# Fitting a nanobody to the helices of a DUF3077 protein

The surface we will be looking at was mostly helical, with acidic side chains set among small residues and patches of nonpolar surface. It belonged to our target, a DUF3077 domain-containing protein from Pseudomonadota, and the binder covering it was a nanobody. Every structure and every effect on binding here was computed, not measured.

The target sequence: MNQTQRTPSKIFFIAPETDNRTLLEYACESLASANVMASDFARYLQGSQCNTMLGIQQSIMLGELAVNRVLDNLDPPA

The starting nanobody: QVQLQESGGGLVMTGGSLRLSCAVSGRTSIVKTMAWFRQAPGKEREFVSGMMLALGNTYSADSVKDRFTISRDKTKNTVYLQMNSLKPEDTAVYYCAARRRYSSTGRITPDEYDYWGQGTQVTVSS

A model of the two together, with the target as the first chain:
């Protein structure tokens, strides 16, 4: 009886047998989606709040680009 | 390698609804993002709504975000566009497009989409 074993949270949806390529795809989509939301939200901000949000968006975009590079390297041309 | 086929277009009155479908076939595993674009006569193709397929996050153009919803049926390899509260300005040929990348950059740019359907006409009359 292993009740201390953590069941993956249904809210977060990462099954324990998920392979690394799929995990990277999840990360890439998550970063891209966050980038979209940050860009959209920044339009409603002014002054230093806008500057901070755009800085956050830039950091998210760099993460997205890096993960896309890894995915490209793992998925060579057919 | 990937084929896209739109359906569901037609004539509808202002205020009405339509649901467009895009069936995806071929090498569906390489399709990472699906989007709908539209082109009215004399205008360039413009982005309408898109979905990234790993987690299902969606994004839509401001002009339609309160009225159009993109969704999918994983079991049928089909993506949908539910269009509500239609206006004459929504009249256009609607295209389904597919992209081999998860990326915020270029998400609304037609040139960044690798595969295209033939389009389906939506006409909204007064």
């Amino acid at each position: 009886m292993n009740q201390t074993q953590r069941t993956p949270s249904k809210i977060f949806f990462i099954a324990p047998e998920t392979d690394n390529r799929t995990l990277l795809e999840y990360a890439c989509e998550s970063l891209a989606s966050a980038n979209v939301m940050a860009s959209d939200f920044a339009r409603y901000l002014q002054g230093s709040q806008c500057n901070t949000m755009l800085g956050i968006q830039q950091s998210i975009m760099l993460g997205e680009l890096a993960v896309n590079r890894v995915l490209d390297n793992l998925d060579p041309p057919a | 390698q990937v084929q896209l086929q739109e359906s569901g277009g037609g004539l509808v009155m202002t205020g009405g609804s339509l649901r467009l479908s895009c069936a995806v076939s071929g090498r569906t595993s390489i399709v990472k993002t699906m989007a709908w674009f539209r082109q009215a006569p004399g205008k360039e193709r413009e982005f309408v709504s898109g979905m990234m397929l790993a987690l299902g996050n969606t994004y839509s153009a401001d002009s339609v975000k309160d009225r159009f919803t993109i969704s999918r049926d994983k079991t049928k390899n089909t993506v949908y566009l539910q269009m509500n509260s239609l206006k004459p300005e929504d009249t256009a040929v609607y295209y389904c497009a597919a992209r081999r990348r998860y990326s915020s950059t270029g998400r609304i740019t037609p040139d960044e989409y690798d595969y295209w359907g033939q389009g389906t006409q939506v006409t909204v009359s007064s």

Residues are numbered sequentially along each chain, rather than by an antibody scheme. At the start, the binder's CDR2 loop gathered around target E29, CDR3 reached target N35, E64, N68 and D72, and K32 in CDR1 paired with target E25. Each variant added binder mutations to the running best, initially this starting design.

## 1. M52F + Y102F

M52F + Y102F gave a predicted gain and became the running best. In CDR2, F52 lay against target E29, A32 and S33, as methionine had. In CDR3, F102 gave up tyrosine's hydrogen bond to target E25 but kept its packing and its backbone hydrogen bond to target N68. The hydroxyl seemed dispensable, though neither mutation could be credited alone.

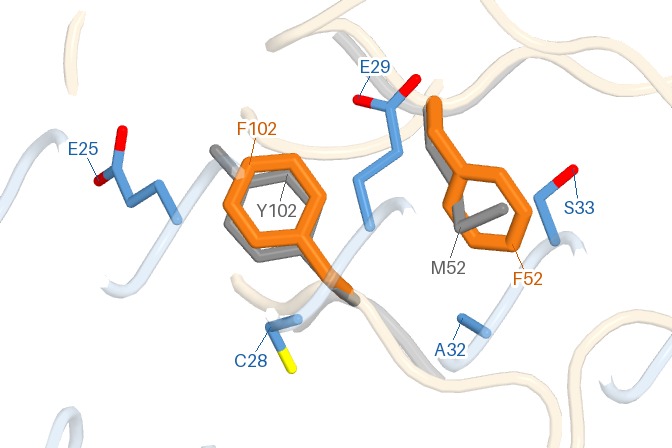
Y102F and M52F, with old side chains gray, new ones orange, and target E25, C28, E29, A32 and S33 blue. Each close-up shows one of several predicted models, with close polar atoms joined by dashes; some don't hold up in repeat predictions, and the text doesn't count them.

## 2. L53V + Y59D + R101K

L53V + Y59D + R101K brought a large predicted loss. Binder Y59 had rested on target V36, whereas aspartate put a negative charge near target D40, suggesting repulsion. In CDR3, K101 did not keep arginine's salt bridge to target D72. Binder position 53 only grazed target E29 either way.

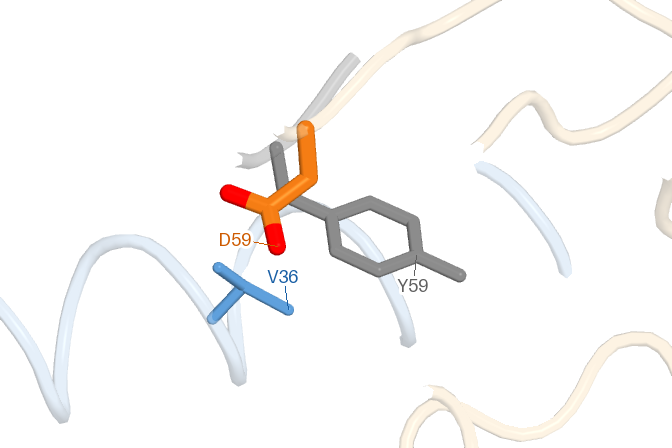
Y59D beside target V36.

## 3. L55F + S103A + S104L

With L55F + S103A + S104L, the predicted loss was large. Binder L55 had touched target I11, Y26 and E29, and both CDR3 serines had hydrogen-bonded to target E64. Removing their hydroxyls plausibly hurt, but the variant could not be placed reliably, so its contacts were unknown.

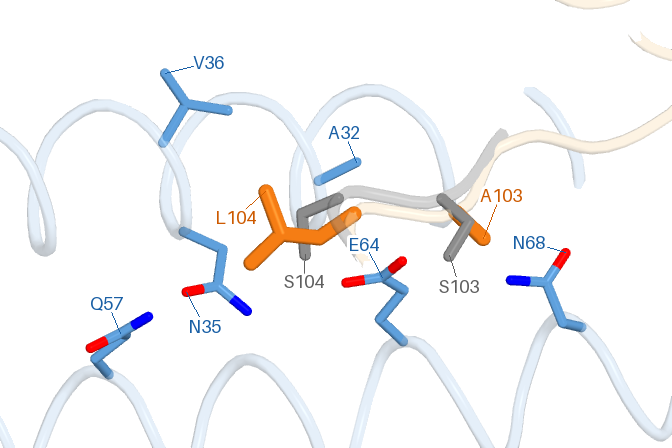
S104L and S103A near target A32, N35, E64 and N68.

## 4. L55H + G56K

L55H + G56K led to a large predicted loss. Both original CDR2 residues had held target E29 through backbone hydrogen bonds, and no dependable complex emerged afterward. Glycine permits backbone shapes that other residues resist, so one possibility was a distorted loop.

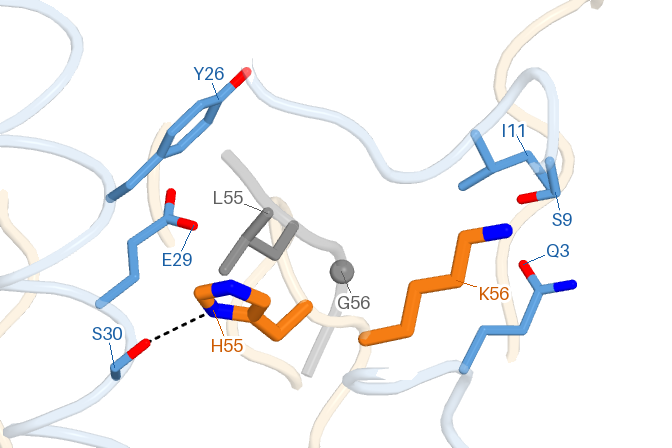
L55H and G56K near target I11, Y26, E29 and S30.

## 5. A54I + L55Y + F102V + S104R

For A54I + L55Y + F102V + S104R, the result was a large predicted loss. The mutations enlarged two CDR2 residues beside target E29, removed the ring lying on target C28, and replaced the serine bonded to target N35 and E64. With the binding geometry uncertain, the cause could not be narrowed down.

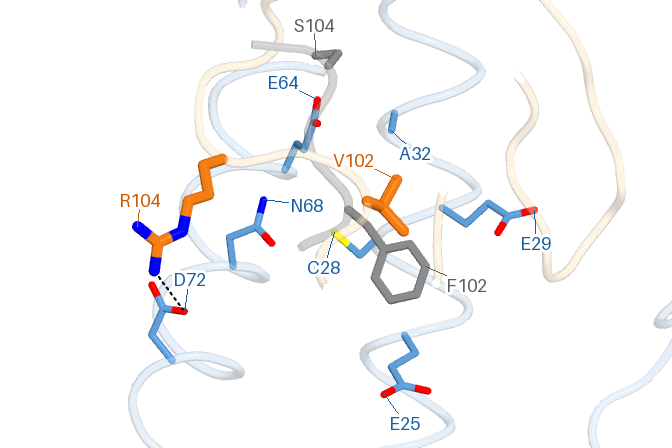
F102V and S104R among target E25, C28, E29, E64 and N68.

## 6. I30T + L55I + R101K + R107Y

I30T + L55I + R101K + R107Y produced a predicted gain, and all four were carried forward. Binder I55 stayed against target Y26 and E29, though no longer I11, and binder Y107 took over arginine's contact with target V36. Binder T30 and K101 had no lasting partner, so the salt bridge from position 101 to target D72 appeared expendable.

Elsewhere, binder Y59 gained packing and a hydrogen bond with target D40, while binder D62 brought a like charge near that acid. No single contact clearly explained the gain.

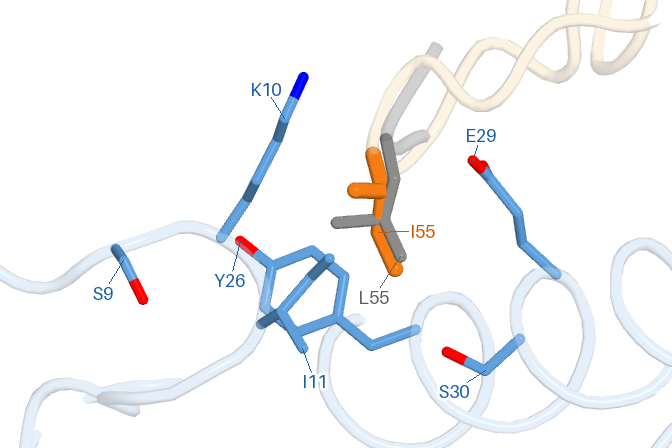
L55I beside target I11, Y26, E29 and S30.

## 7. F52N + N57F + S103F + Y107P

F52N + N57F + S103F + Y107P came out as a large predicted loss. Rings that had covered target A32 and V36 disappeared, while new rings replaced side chains hydrogen-bonded to target E29 and E64. This probably mismatched polar and nonpolar surfaces, although the modelled placement was too uncertain to tell.

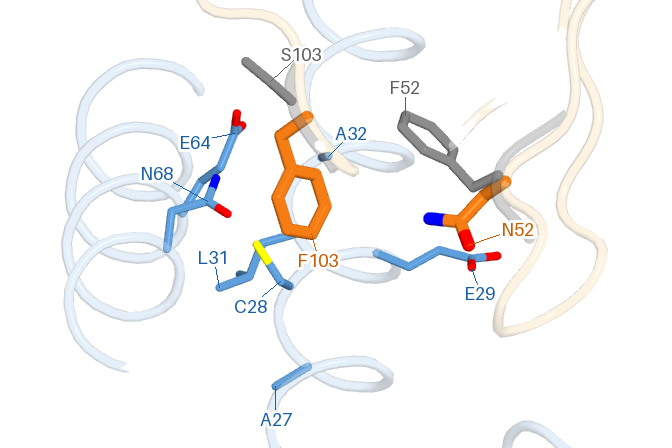
S103F and F52N, with the variant laid onto the earlier design's pose, near target E29, A32, E64 and N68.

## 8. T30I + F52M + I55L + S103Y

Next came T30I + F52M + I55L + S103Y, and a large predicted loss. The first three mutations restored starting residues without changing their contacts. Binder Y103 leaned on target L65 and N68 in place of serine's hydrogen bond to target E64, making it a reasonable suspect. Binder Y59 also left target D40, and a new salt bridge from binder K101 to target D72 did not compensate.

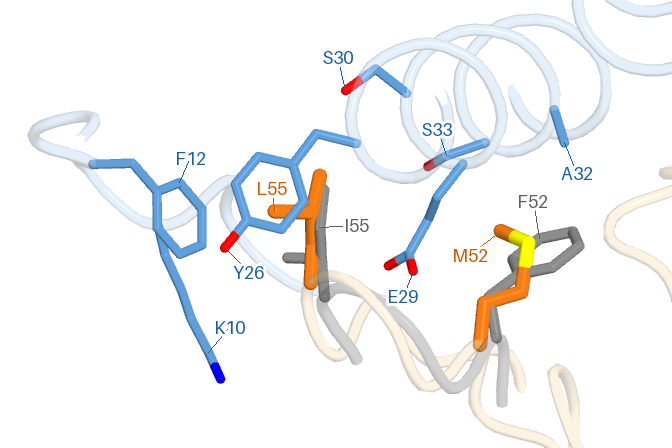
I55L and F52M near target Y26, E29, A32 and S33.

## 9. R27Q + M34V + I108T

R27Q + M34V + I108T left predicted binding essentially unchanged, and the running best stood. Positions 27 and 34 in CDR1 and 108 in CDR3 made no persistent contact with the target before or after, which fitted the neutral result.

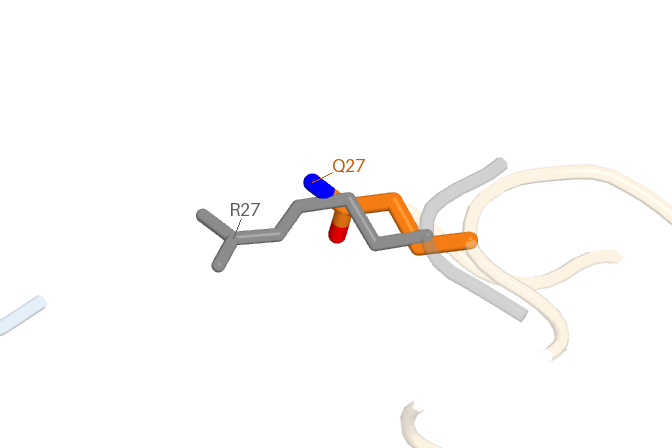
R27Q, with no target residue close enough to be drawn.

## 10. A54I + N57E + F102N + S104P

A54I + N57E + F102N + S104P incurred a large predicted loss. Binder A54, N57 and F102 had all met target E29, so a glutamate at 57 may have been repelled. Proline at binder position 104 removed both a hydroxyl and a backbone NH beside target E64. No trustworthy structure was available to check either idea.

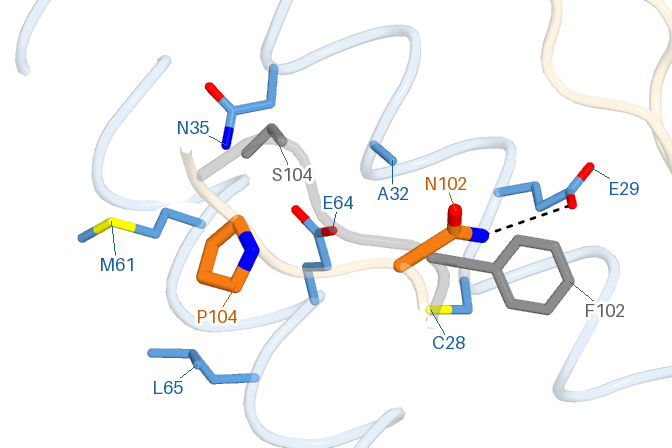
S104P and F102N near target C28, E29, N35 and E64.

## 11. R27Q + R99G + T109I

R27Q + R99G + T109I yielded a predicted gain and became the running best. Binder Q27 only brushed target P76, and positions 99 and 109 in CDR3 still lacked a regular partner.

The main changes lay elsewhere. In CDR1, S29 gained a backbone hydrogen bond to target R21, and binder T30 settled on target D75 and P76. Meanwhile, binder F52 left target S33 and binder Y59 left target D40. The benefit may have come indirectly, through loop shape, and R27Q had already appeared in a neutral variant.

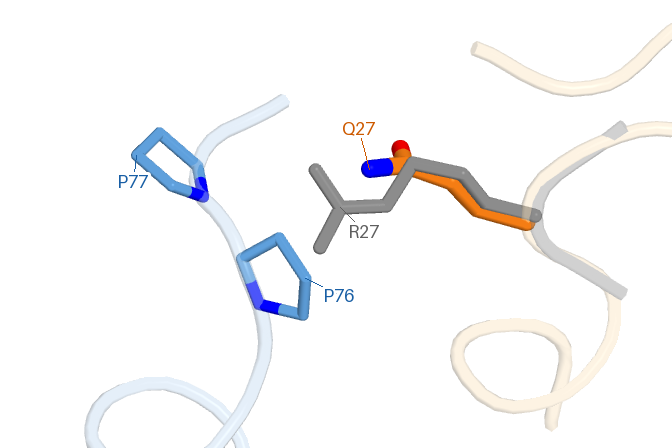
R27Q, with the old binder laid onto the new pose, beside target P76 and P77.

## 12. Q27G + I55V + Y107F

Q27G + I55V + Y107F registered a predicted loss. Binder V55 and F107 kept their predecessors' partners, but CDR1 let go of target R21, D75 and P76 at binder positions 27, 29 and 30. That retreat may have outweighed the contacts gained by binder F52 and Y59.

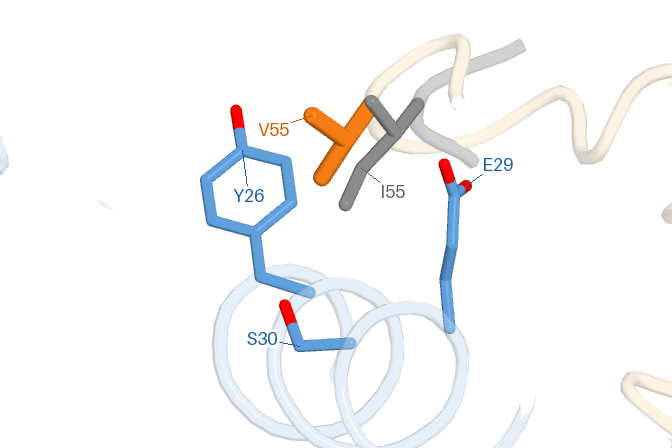
I55V beside target Y26, E29 and S30.

## 13. T30D + F102L + Y115L

After T30D + F102L + Y115L, we saw a large predicted loss. Binder T30 had rested on target D75, an unpromising neighbour for aspartate. Binder F102 had spanned target E25, C28, E29 and L71, which leucine might cover less well, while binder Y115 had no stable contact. The variant's own position remained unresolved.

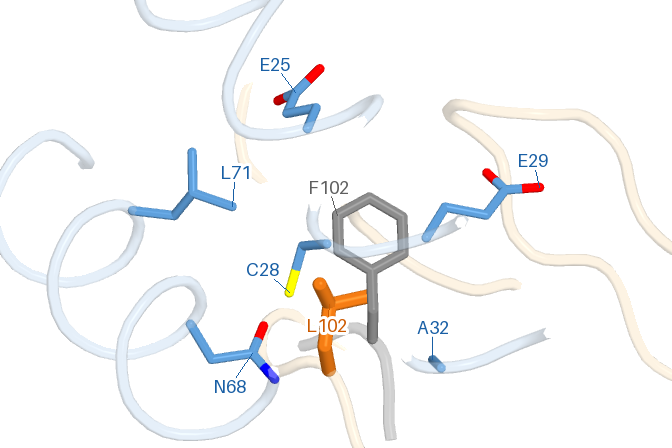
F102L, with the variant laid onto the earlier design's pose, among target E25, C28, E29 and L71.

## 14. F52L + T105E

F52L + T105E resulted in a large predicted loss. Binder F52 had lain on target E29 and A32, and T105 in CDR3 on target M61. Losing a flat ring or adding an acid to this acidic face could have mattered, but the prediction offered no reliable arrangement to inspect.

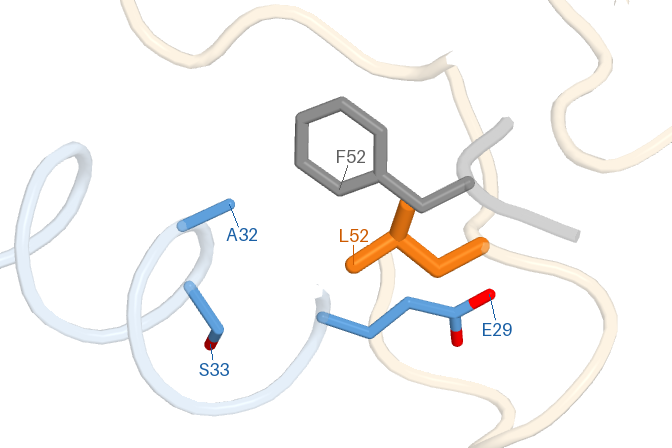
F52L beside target E29, A32 and S33.

## 15. F52W + K101R + S104I

F52W + K101R + S104I showed a large predicted loss. Binder W52 extended to target S33 and V36, and binder R101 paired with target D72. But binder I104 merely touched target E64, without serine's hydrogen bonds to target N35 and E64, and binder S29 and T30 lost their contacts. The added interactions apparently could not replace these.

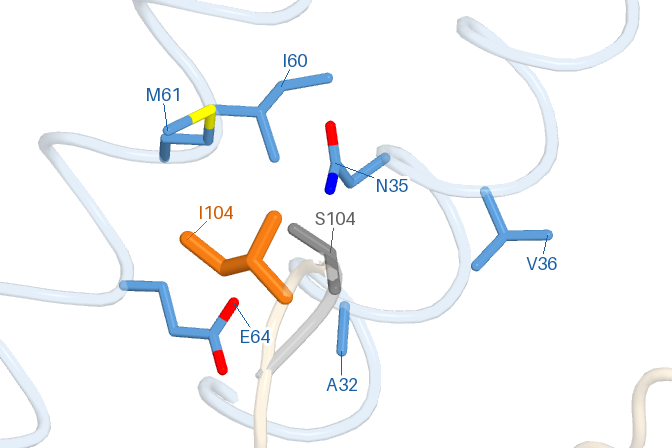
S104I among target A32, N35, M61 and E64.

## 16. T30R + A54V + K101R

With T30R + A54V + K101R came a large predicted loss. The arginines formed salt bridges to target D75 and D72, but binder K32 lost its own bridge to target D75, and binder S29 and R100 lost hydrogen bonds to target R21 and P76. Binder V54 packed against target E25 and Y26, where alanine had met E25 and E29. Its bulk may have shifted the fit.

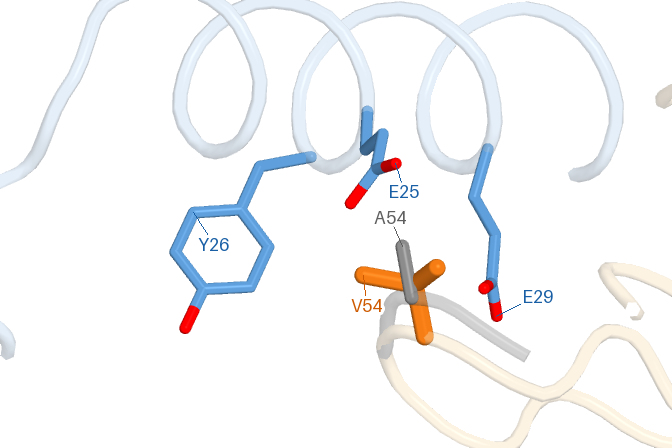
A54V beside target E25, Y26 and E29.

## 17. S29H + A54W + Y107L + Y115W

S29H + A54W + Y107L + Y115W returned a large predicted loss. Binder H29 dropped the backbone hydrogen bond to target R21, and binder T30 left target D75 and P76. Binder W54, like valine before it, traded packing on target E29 for Y26, again suggesting limited room. Binder L107 still met target V36, and binder W115 remained unengaged.

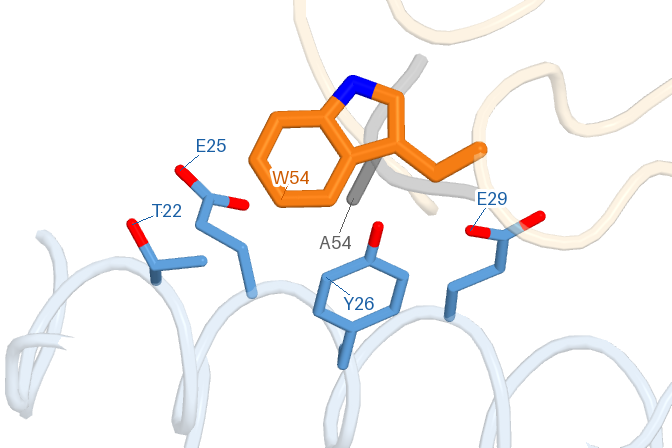
A54W beside target T22, E25, Y26 and E29.

## What this target wants from a binder

The overall best was variant 11, a large predicted gain over the start, with a confidently modelled interface. It carried R27Q + I30T + M52F + L55I + R99G + R101K + Y102F + R107Y + T109I.

Its sequence: QVQLQESGGGLVMTGGSLRLSCAVSGQTSTVKTMAWFRQAPGKEREFVSGMFLAIGNTYSADSVKDRFTISRDKTKNTVYLQMNSLKPEDTAVYYCAAGRKFSSTGYIIPDEYDYWGQGTQVTVSS

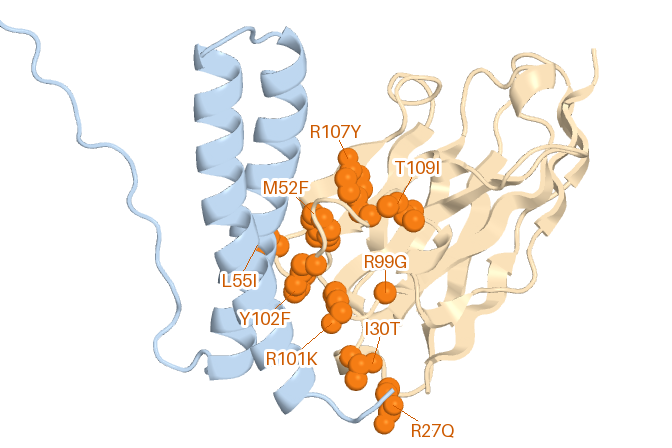
The whole final complex, with the target pale blue, the binder pale orange, and side chains that differ from the start as orange spheres.

So what should we take away? Mutations always came in groups, so preferences at single positions remain inferences.

In CDR2, the predictions favored a loop whose backbone, from A54 through N57, hydrogen-bonded to target E29. That went with a small alanine at binder position 54, isoleucine or leucine at 55, glycine at 56 and asparagine at 57. Alongside, binder F52 and Y59 supplied aromatic packing on target A32 and V36, respectively.

In CDR3, they favored an aromatic ring at 102, over target E25, C28, E29 and L71, and a small hydrogen-bonding serine at binder position 104, between target N35 and E64. Binder S103 was best left alone, while binder T105 and Y107 covered target M61 and V36. In CDR1, small polar S29 and T30 extended the interface to target R21, D75 and P76, and binder K32 paired with target E25 and D75.

The predictions argued against extra bulk at binder positions 54 and 104, a nonaromatic residue at 102, and new acids facing this acidic surface. Even added salt bridges did not rescue variants that gave up established hydrogen bonds and packing.